Target, DUF1876 domain-containing protein: MQEVVPMENRWNVEVTFEEDGTRTAATARLTGPNAPDCVGHGYSRRNPHDKPEPKIGEEVATARALSNLAHELLEKAAADIEAVTHQEAHLHA

Starting antibody Fv, numbered sequentially along each chain: VH: QVQLVQSGAEVKKPGASVKVSCKASGYDFDKYAINWMRQAPGQGLEWMGWIYPLNDKTTYADKFQGRVTFTLDTSISTAYMELSRLRSDDTAVYYCARQRTYTNNLDYWGQGTLVTVSS VL: DVVMTQSPLSLPVTLGQPASISCRSSQSLSNSNGYTYLHWYLQKPGQSPQLLIYLARNRAKGVPDRFSGSGSGTDFTLKISRVEAEDVGVYYCMQGLQDPYTFGQGTKLEIK

Backbone model:
Amino acid sequence: MQEVVPMENRWNVEVTFEEDGTRTAATARLTGPNAPDCVGHGYSRRNPHDKPEPKIGEEVATARALSNLAHELLEKAAADIEAVTHQEAHLHA
Amino acid sequence: QVQLVQSGAEVKKPGASVKVSCKASGYDFDKYAINWMRQAPGQGLEWMGWIYPLNDKTTYADKFQGRVTFTLDTSISTAYMELSRLRSDDTAVYYCARQRTYTNNLDYWGQGTLVTVSS
Amino acid sequence: DVVMTQSPLSLPVTLGQPASISCRSSQSLSNSNGYTYLHWYLQKPGQSPQLLIYLARNRAKGVPDRFSGSGSGTDFTLKISRVEAEDVGVYYCMQGLQDPYTFGQGTKLEIK
């Protein structure tokens, strides 16, 4: 008898960047089996008095995109709960 | 307690501009779009567009494109709507409302701002 | 643009009687995420609109259970099981699926 091993459920977050001079835009997209179609956006703006450091802009924008994605996921989860209870839910990160 | 507080009533002449403010409190201003609606006396609700504080992105209803501008001052959690080249049929109560993320309903509304345009 | 059509536009009701308001959209409000982006608002006399029902069926915070929403696709109904004096006002449906967001014309509920 061959035993079936349960497959690991895995989601991925892909972060991509768009630059427009002094602003870095990051987009965090959640993908994977049964993953909600949620997207987070984050931005950073360089202080004109600071030395240009592209890595810092990407780090800040990424952190903000991931925070925004978490907010999207919490609101999705609240909506799923509300579909069952028919009462407003408020979830905290 | 989420609250949106709008600026006071305005009386304007045709051809002028008006700028209505909407100060938000009780939530993370960056996480929610602000929508603008208007309601002419005795009439229904008309959507004008939205602005998203996260990135200053705006969408304007076609009817208002070229006459309306949405702006923000994030340091004081305030959204602004400016309508230019006013005419008498712009007389209305103007509302701001917060858009709940993901579900897109307008869950909190300002008290409204009456703008009267008359000669 | 998604056109939202309400009926009736005027709804006189006897106190304690049930009431029903219809809203139709020119295209489906269902999203691939399984949710239907149809919302109902009540504007009481002299007040701002307030959220009543969202995603077709969910009551907003503080909304009495005599209010219920139903429907899917393009046909939606708001029901009040027993009308009370505080229910007077104009009811609007709204689609939140895609820009531009659009409202129905409104249904004015009055006690006769």

All structures and binding effects described here are computed predictions rather than measurements.

## Heavy 101 and 102

What's the binding verdict on isoleucine in place of heavy Thr101, with arginine in place of heavy Tyr102?

Prediction: Unfavorable, with much weaker binding. In the starting design, the threonine hydrogen-bonds to target His71 and rests against His71 and Glu72, while the tyrosine lies against target Lys76 and Ala79. The variant cannot be placed reliably on the target. Losing a hydroxyl and bringing positive charge near Lys76 could each hurt. The start remains the working design.

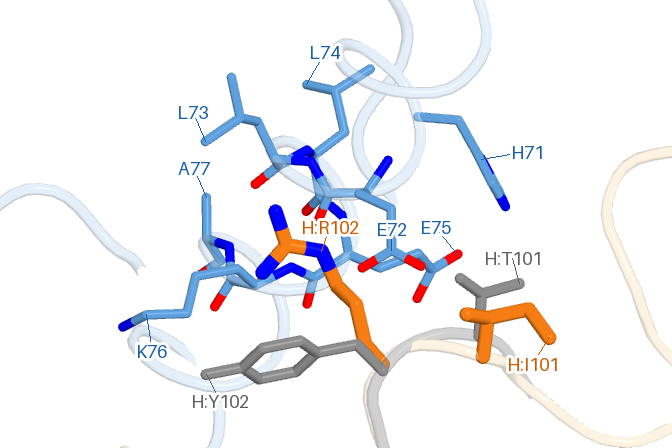
Heavy Ile101 and Arg102 laid onto the earlier pose beside target His71, Glu72 and Lys76, with old side chains gray, new ones orange and target residues blue. Each close-up shows one of several predicted models, with close polar atoms joined by dashes; some don't hold up in repeat predictions, and the text doesn't count them.

## Light 35 and 57

Is glutamine in place of light Tyr35, with serine in place of light Arg57, enhancing, neutral or detrimental to affinity?

Prediction: Neutral. The tyrosine covers target Ala79, Asp80 and Ala83 and hydrogen-bonds to that patch, which glutamine only grazes. Heavy Thr101 also slips off target Glu72. New hydrogen bonds to target His86, from the serine and the backbone of light Arg59, may compensate. Neither swap is kept.

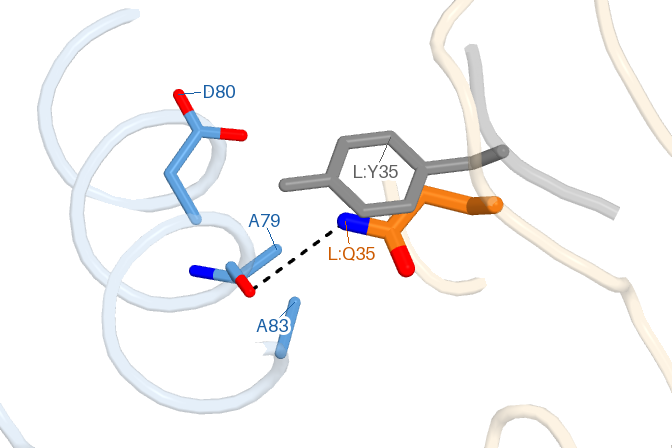
Glutamine in place of light Tyr35, with target Ala79, Asp80 and Ala83.

## Light 58

Is valine in place of light Asn58 deleterious to binding?

Prediction: No, it is advantageous. Asparagine only brushes target Glu82, Ala83 and His86, whereas valine nestles against Glu82 and the loop residues His86, Gln87 and Glu88. Even polar residues have carbon-rich surfaces, which probably suit a compact, nonpolar neighbor.

Elsewhere, heavy Tyr102 gains packing and a hydrogen bond with target Glu72, and heavy Thr103 meets target Ala79. Heavy Lys31 loses its hydrogen bond to target Ser67, and heavy Thr101 releases target His71. Valine joins the working design.

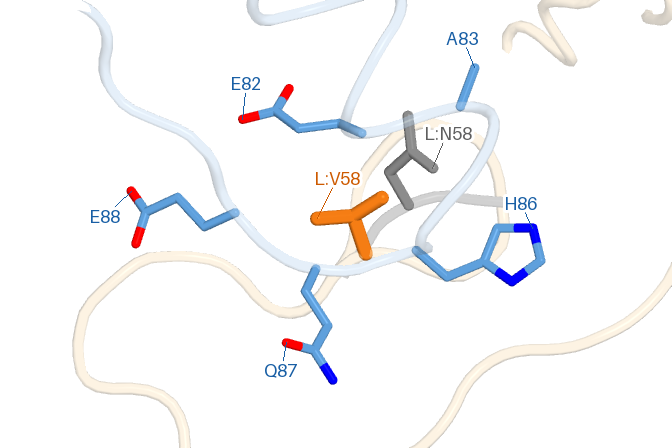
Valine in place of light Asn58, with target Glu82, His86, Gln87 and Glu88.

## Heavy 100 and 102

How does serine in place of heavy Arg100, with phenylalanine in place of heavy Tyr102, change binding?

Prediction: It erodes binding severely. No dependable pose emerges, so the explanation rests on the old contacts. Serine cannot reproduce the arginine's salt bridges to target Glu75 and Glu82, and phenylalanine lacks tyrosine's hydroxyl for bonding to target Glu72. Either loss could matter, and both swaps are dropped.

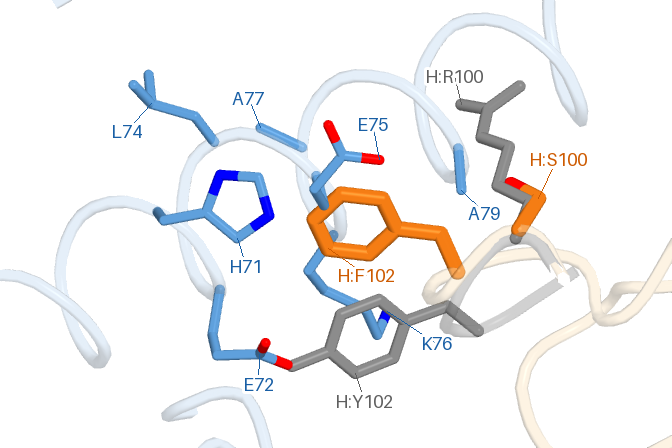
Heavy Ser100 and Phe102 laid onto the earlier pose, with target Glu72, Glu75 and Lys76.

## Heavy 102 and light 54

Does a variant with aspartate in place of heavy Tyr102 and alanine in place of light Tyr54 gain or lose affinity?

Prediction: It loses a great deal. Its position on the target is uncertain. Aspartate would put negative charge where the ring lay against target Glu72 and Glu75, inviting repulsion. Alanine would forfeit the light-chain framework tyrosine's hydrogen bond and packing with target Glu82. Both tyrosines stay.

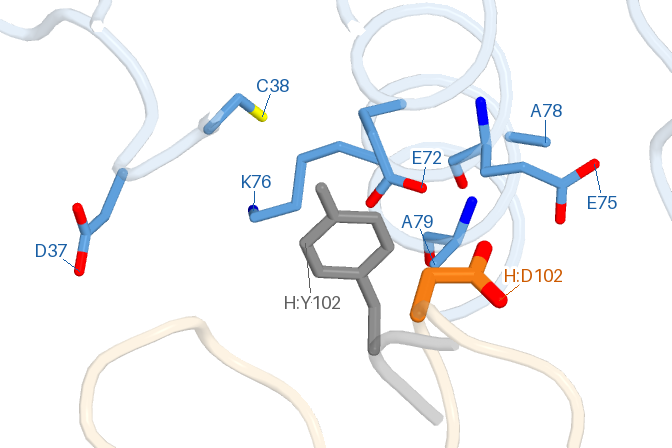
Heavy Asp102 laid onto the earlier pose, with target Cys38, Glu72, Glu75 and Lys76.

## Heavy 101

Can you order tyrosine in place of heavy Thr101 without worrying about losing binding?

Prediction: No, binding likely drops. Tyrosine presses against target Glu72, which threonine hardly reaches, but neighboring heavy Tyr102 loses contact with target Cys38. The added ring may unsettle its neighbor, costing more than it contributes. The working design is unchanged.

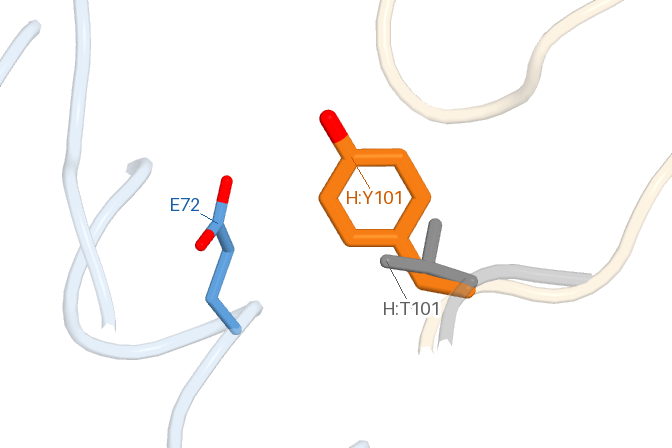
Tyrosine in place of heavy Thr101, with target Glu72.

## Light 34 and 54

What's the verdict on alanine in place of light Gly34, with leucine in place of light Tyr54?

Prediction: Indifferent, with no real change in binding. The glycine only skims target Ala83, and alanine makes no lasting contact. Leucine trades the tyrosine's hydrogen bond and packing with target Glu82 for a faint touch, suggesting that those interactions are dispensable here. Neither swap is carried forward.

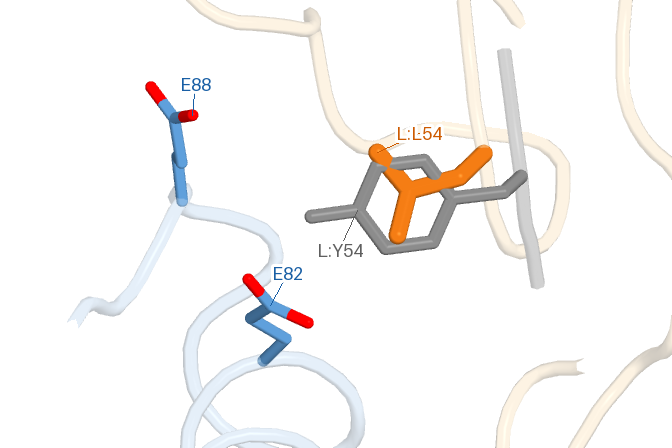
Leucine in place of light Tyr54, with target Glu82 and Glu88.

## Light 35 and 58

How would you classify arginine in place of light Tyr35, with methionine in place of light Val58: enhancing, neutral or detrimental?

Prediction: Detrimental to affinity. Arginine forms a salt bridge with target Asp80, but sits near the like-charged Lys76 and gives up the tyrosine's packing against Ala83. Methionine holds target Glu82 and His86 but misses Gln87 and Glu88. Repulsion, poorer loop coverage or accompanying shifts in heavy-chain contacts may outweigh the salt bridge. The variant is set aside.

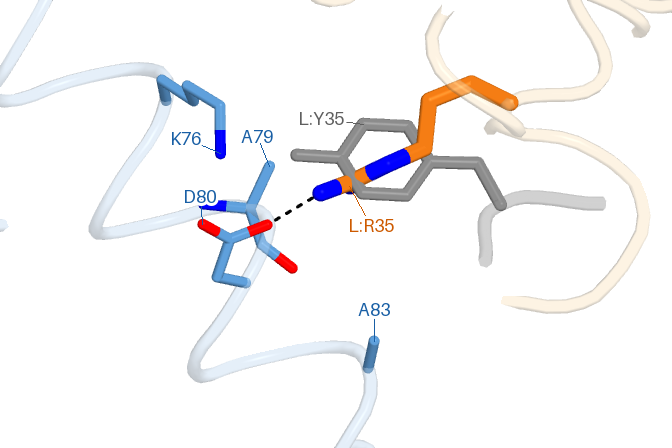
Arginine in place of light Tyr35, with target Lys76, Ala79, Asp80 and Ala83.

## Heavy 54 and light 58

Is phenylalanine in place of heavy Leu54, with asparagine in place of light Val58, deleterious to binding?

Prediction: Yes, deleterious. Phenylalanine keeps the leucine's contact with target His41 but loses Tyr43. Asparagine hydrogen-bonds to target His86 and rests against it, yet lacks valine's broader reach, consistent with the earlier comparison of these residues. Heavy Arg100 also loses its salt bridge to target Glu75. Leucine and valine stay.

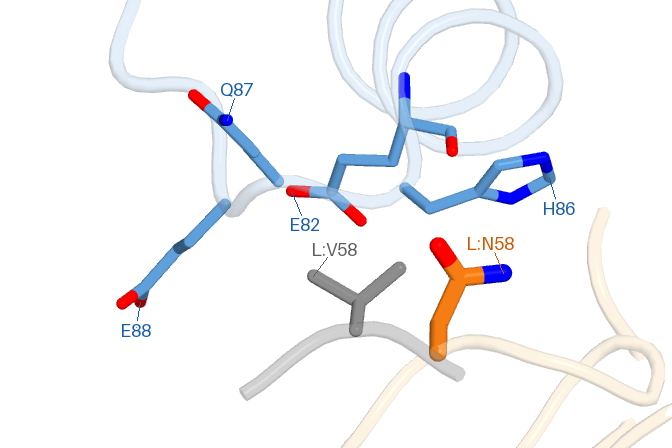
Asparagine in place of light Val58, with target Glu82, His86, Gln87 and Glu88.

## Heavy 32 and 102

What does glutamine in place of heavy Tyr32, with aspartate in place of heavy Tyr102, do to binding?

Prediction: It erodes binding sharply. The variant has no trustworthy pose. Heavy Tyr32 only grazes target His71 and Glu75, whereas heavy Tyr102 lies across target Cys38, Glu72, Glu75 and Lys76. Suspicion therefore falls on placing aspartate among glutamates, although that swap is not tested alone. Both are discarded.

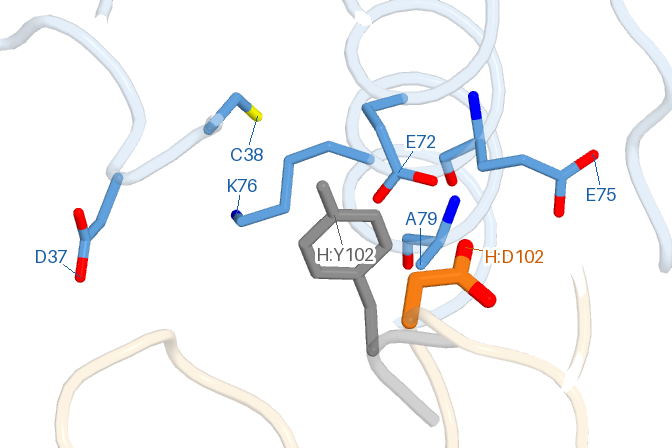
Heavy Asp102 laid onto the earlier pose, with target Asp37, Cys38, Glu72 and Glu75.

## Heavy 55 and light 57

Can you put serine in place of both heavy Asn55 and light Arg57 without losing binding?

Prediction: Yes, binding should hold steady. The asparagine scarcely meets target Tyr43. Its replacement bonds through its backbone to target Arg23, which also gains a salt bridge with heavy Asp56. However, heavy Leu54 loses its packing against target His41 and Tyr43, and light Ser57 only brushes target His86, where arginine sat closely. Gains and losses appear to cancel, and the working design stands.

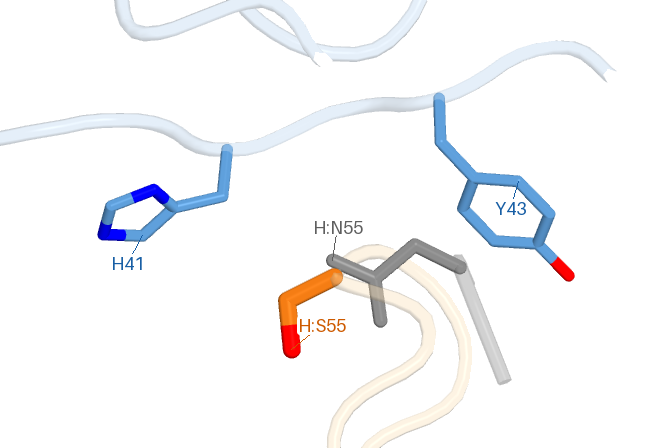
Serine in place of heavy Asn55, with target His41 and Tyr43 and the old binder laid onto the new pose.

## Heavy 31 and light 61

What's the binding verdict on tryptophan in place of heavy Lys31, with arginine in place of light Lys61?

Prediction: Favorable, with stronger binding. Heavy Lys31 rests only against target His71, while tryptophan spreads across Ser67, Asn68 and His71. Its broad ring plausibly suits these adjacent turns of helix. Light Arg61 bonds through its backbone to target Glu88, which the lysine hardly contacts in the working design. The credit cannot be divided, and both swaps are kept.

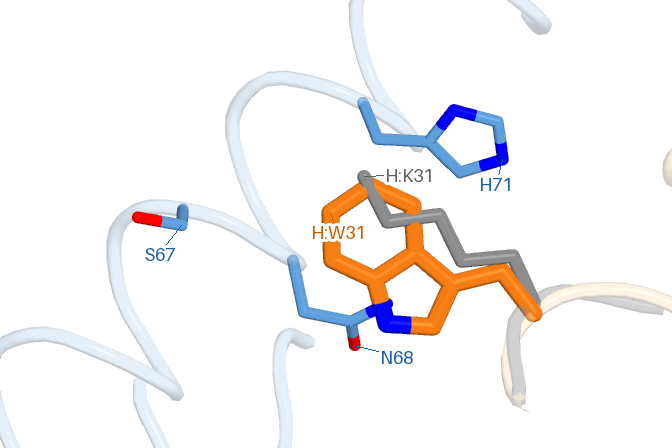
Tryptophan in place of heavy Lys31, with target Ser67, Asn68 and His71.

## Heavy 54 and 55

Is affinity gained or lost with tryptophan in place of heavy Leu54 and isoleucine in place of heavy Asn55?

Prediction: Lost, by a wide margin. Leucine lies against target His41 and Tyr43. Tryptophan reaches target His41, Gly42, Arg64 and Asn68 and adds hydrogen bonds, while isoleucine engages His41 and Tyr43. The leucine's packing against Tyr43 disappears, as does that of light Val58 against target Glu88, but the contacts do not explain so large a drop. Neither swap is kept.

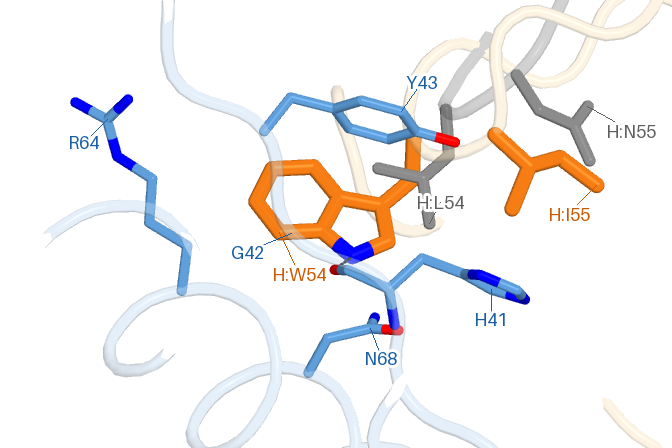
Heavy Trp54 and Ile55 in place of leucine and asparagine, with target His41, Tyr43, Arg64 and Asn68.

## Heavy 55 and 101

Is valine in place of heavy Asn55, with lysine in place of heavy Thr101, enhancing, neutral or detrimental to affinity?

Prediction: Enhancing. Both old residues make only glancing contact. Valine now sits against target His41, and lysine lies along target Glu72 and forms a salt bridge with it. Hydrogen bonds also appear from the heavy Leu54 backbone to target Tyr43 and from light Arg57 to target His86. Compact packing and complementary charge may both help. Both swaps enter the working design.

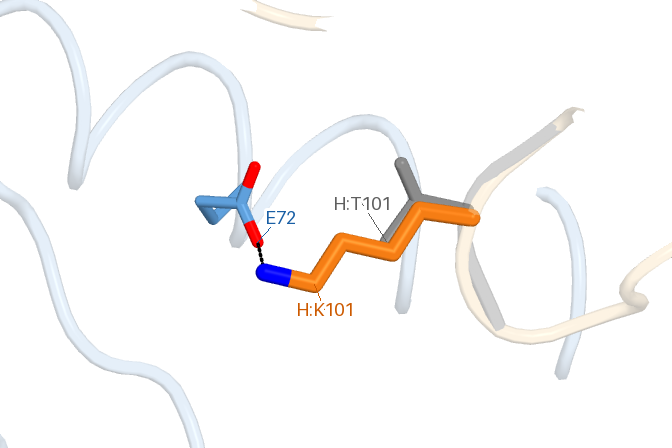
Lysine in place of heavy Thr101, with target Glu72.

## Heavy 31 and light 57

Does phenylalanine in place of heavy Trp31, with serine in place of light Arg57, harm binding?

Prediction: Yes, it is deleterious. The smaller ring retains target Asn68 and His71 but loses Ser67. Serine preserves the arginine's contacts with target His86, though light Val58 slips off target Glu88. Since this serine also appears in neutral variants, the smaller ring is the likelier cause, but that is an inference. The working design stands.

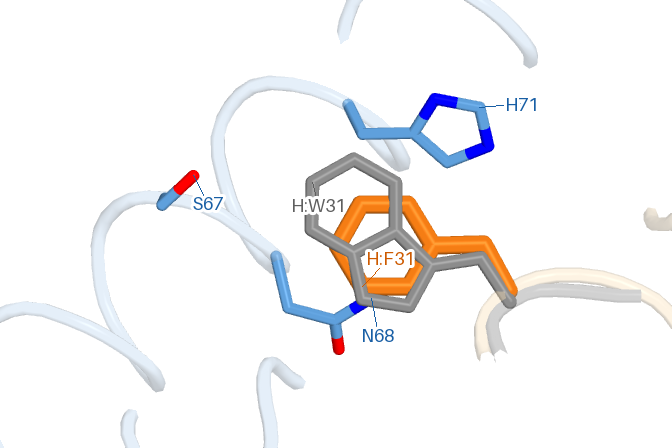
Phenylalanine in place of heavy Trp31, with target Ser67, Asn68 and His71.

## Heavy 32 and light 58

How does leucine in place of heavy Tyr32, with tyrosine in place of light Val58, change binding?

Prediction: It erodes binding greatly. No reliable complex is modelled. Leucine may forfeit the old ring's contact with target His71, and tyrosine may be too bulky for valine's place against target Glu82 and the nearby loop. Both swaps are dropped.

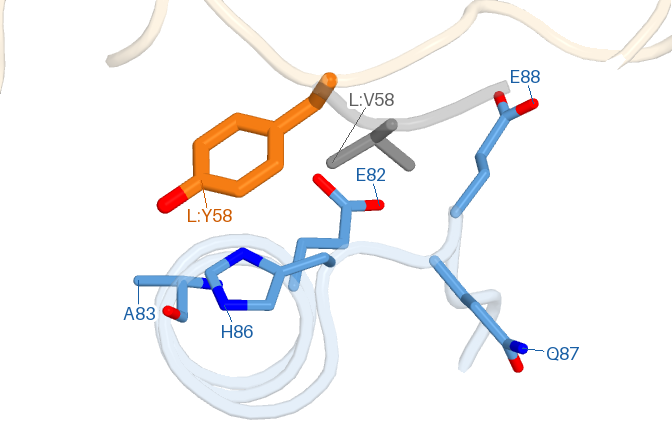
Light Tyr58 in place of valine, with target Glu82, His86, Gln87 and Glu88.

## What the predictions favor

The best design carries heavy Trp31, Val55 and Lys101 with light Val58 and Arg61. Its interface is modelled with confidence, and it is predicted to bind far better than the start.

Final sequence: VH: QVQLVQSGAEVKKPGASVKVSCKASGYDFDWYAINWMRQAPGQGLEWMGWIYPLVDKTTYADKFQGRVTFTLDTSISTAYMELSRLRSDDTAVYYCARQRKYTNNLDYWGQGTLVTVSS VL: DVVMTQSPLSLPVTLGQPASISCRSSQSLSNSNGYTYLHWYLQKPGQSPQLLIYLARVRARGVPDRFSGSGSGTDFTLKISRVEAEDVGVYYCMQGLQDPYTFGQGTKLEIK

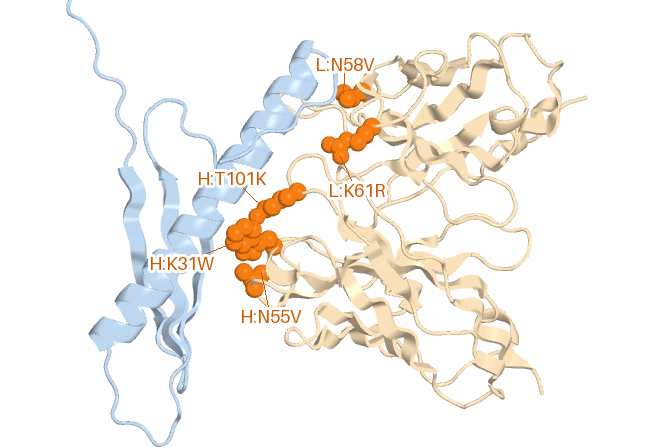
The final complex, with the target pale blue, the binder pale orange and side chains that differ from the start as orange spheres.

The predictions favor positive charge facing the target's helical glutamates: heavy Arg100 for Glu75 and Glu82, and heavy Lys101 for Glu72. Aromatic rings surround these pairs, with heavy Trp31 over target Ser67, Asn68 and His71, heavy Tyr32 beside His71, and heavy Tyr102 spanning target Cys38 and the helix. Every variant replacing Tyr102 fares far worse, although each carries another swap.

Modest nonpolar side chains are favored at the edges: light Val58 against target Glu82 and the His86 to Glu88 loop, and heavy Leu54 and Val55 against the target strand bearing His41 and Tyr43. Light Tyr35, Tyr54 and Arg57 also touch the target but tolerate some substitutions.

Mostly on the evidence of paired swaps, the predictions discourage aspartate near the target's glutamates, arginine near its Lys76, and bulky rings at heavy 54, heavy 101 or light 58. They reward matching size and charge more reliably than simply adding contact.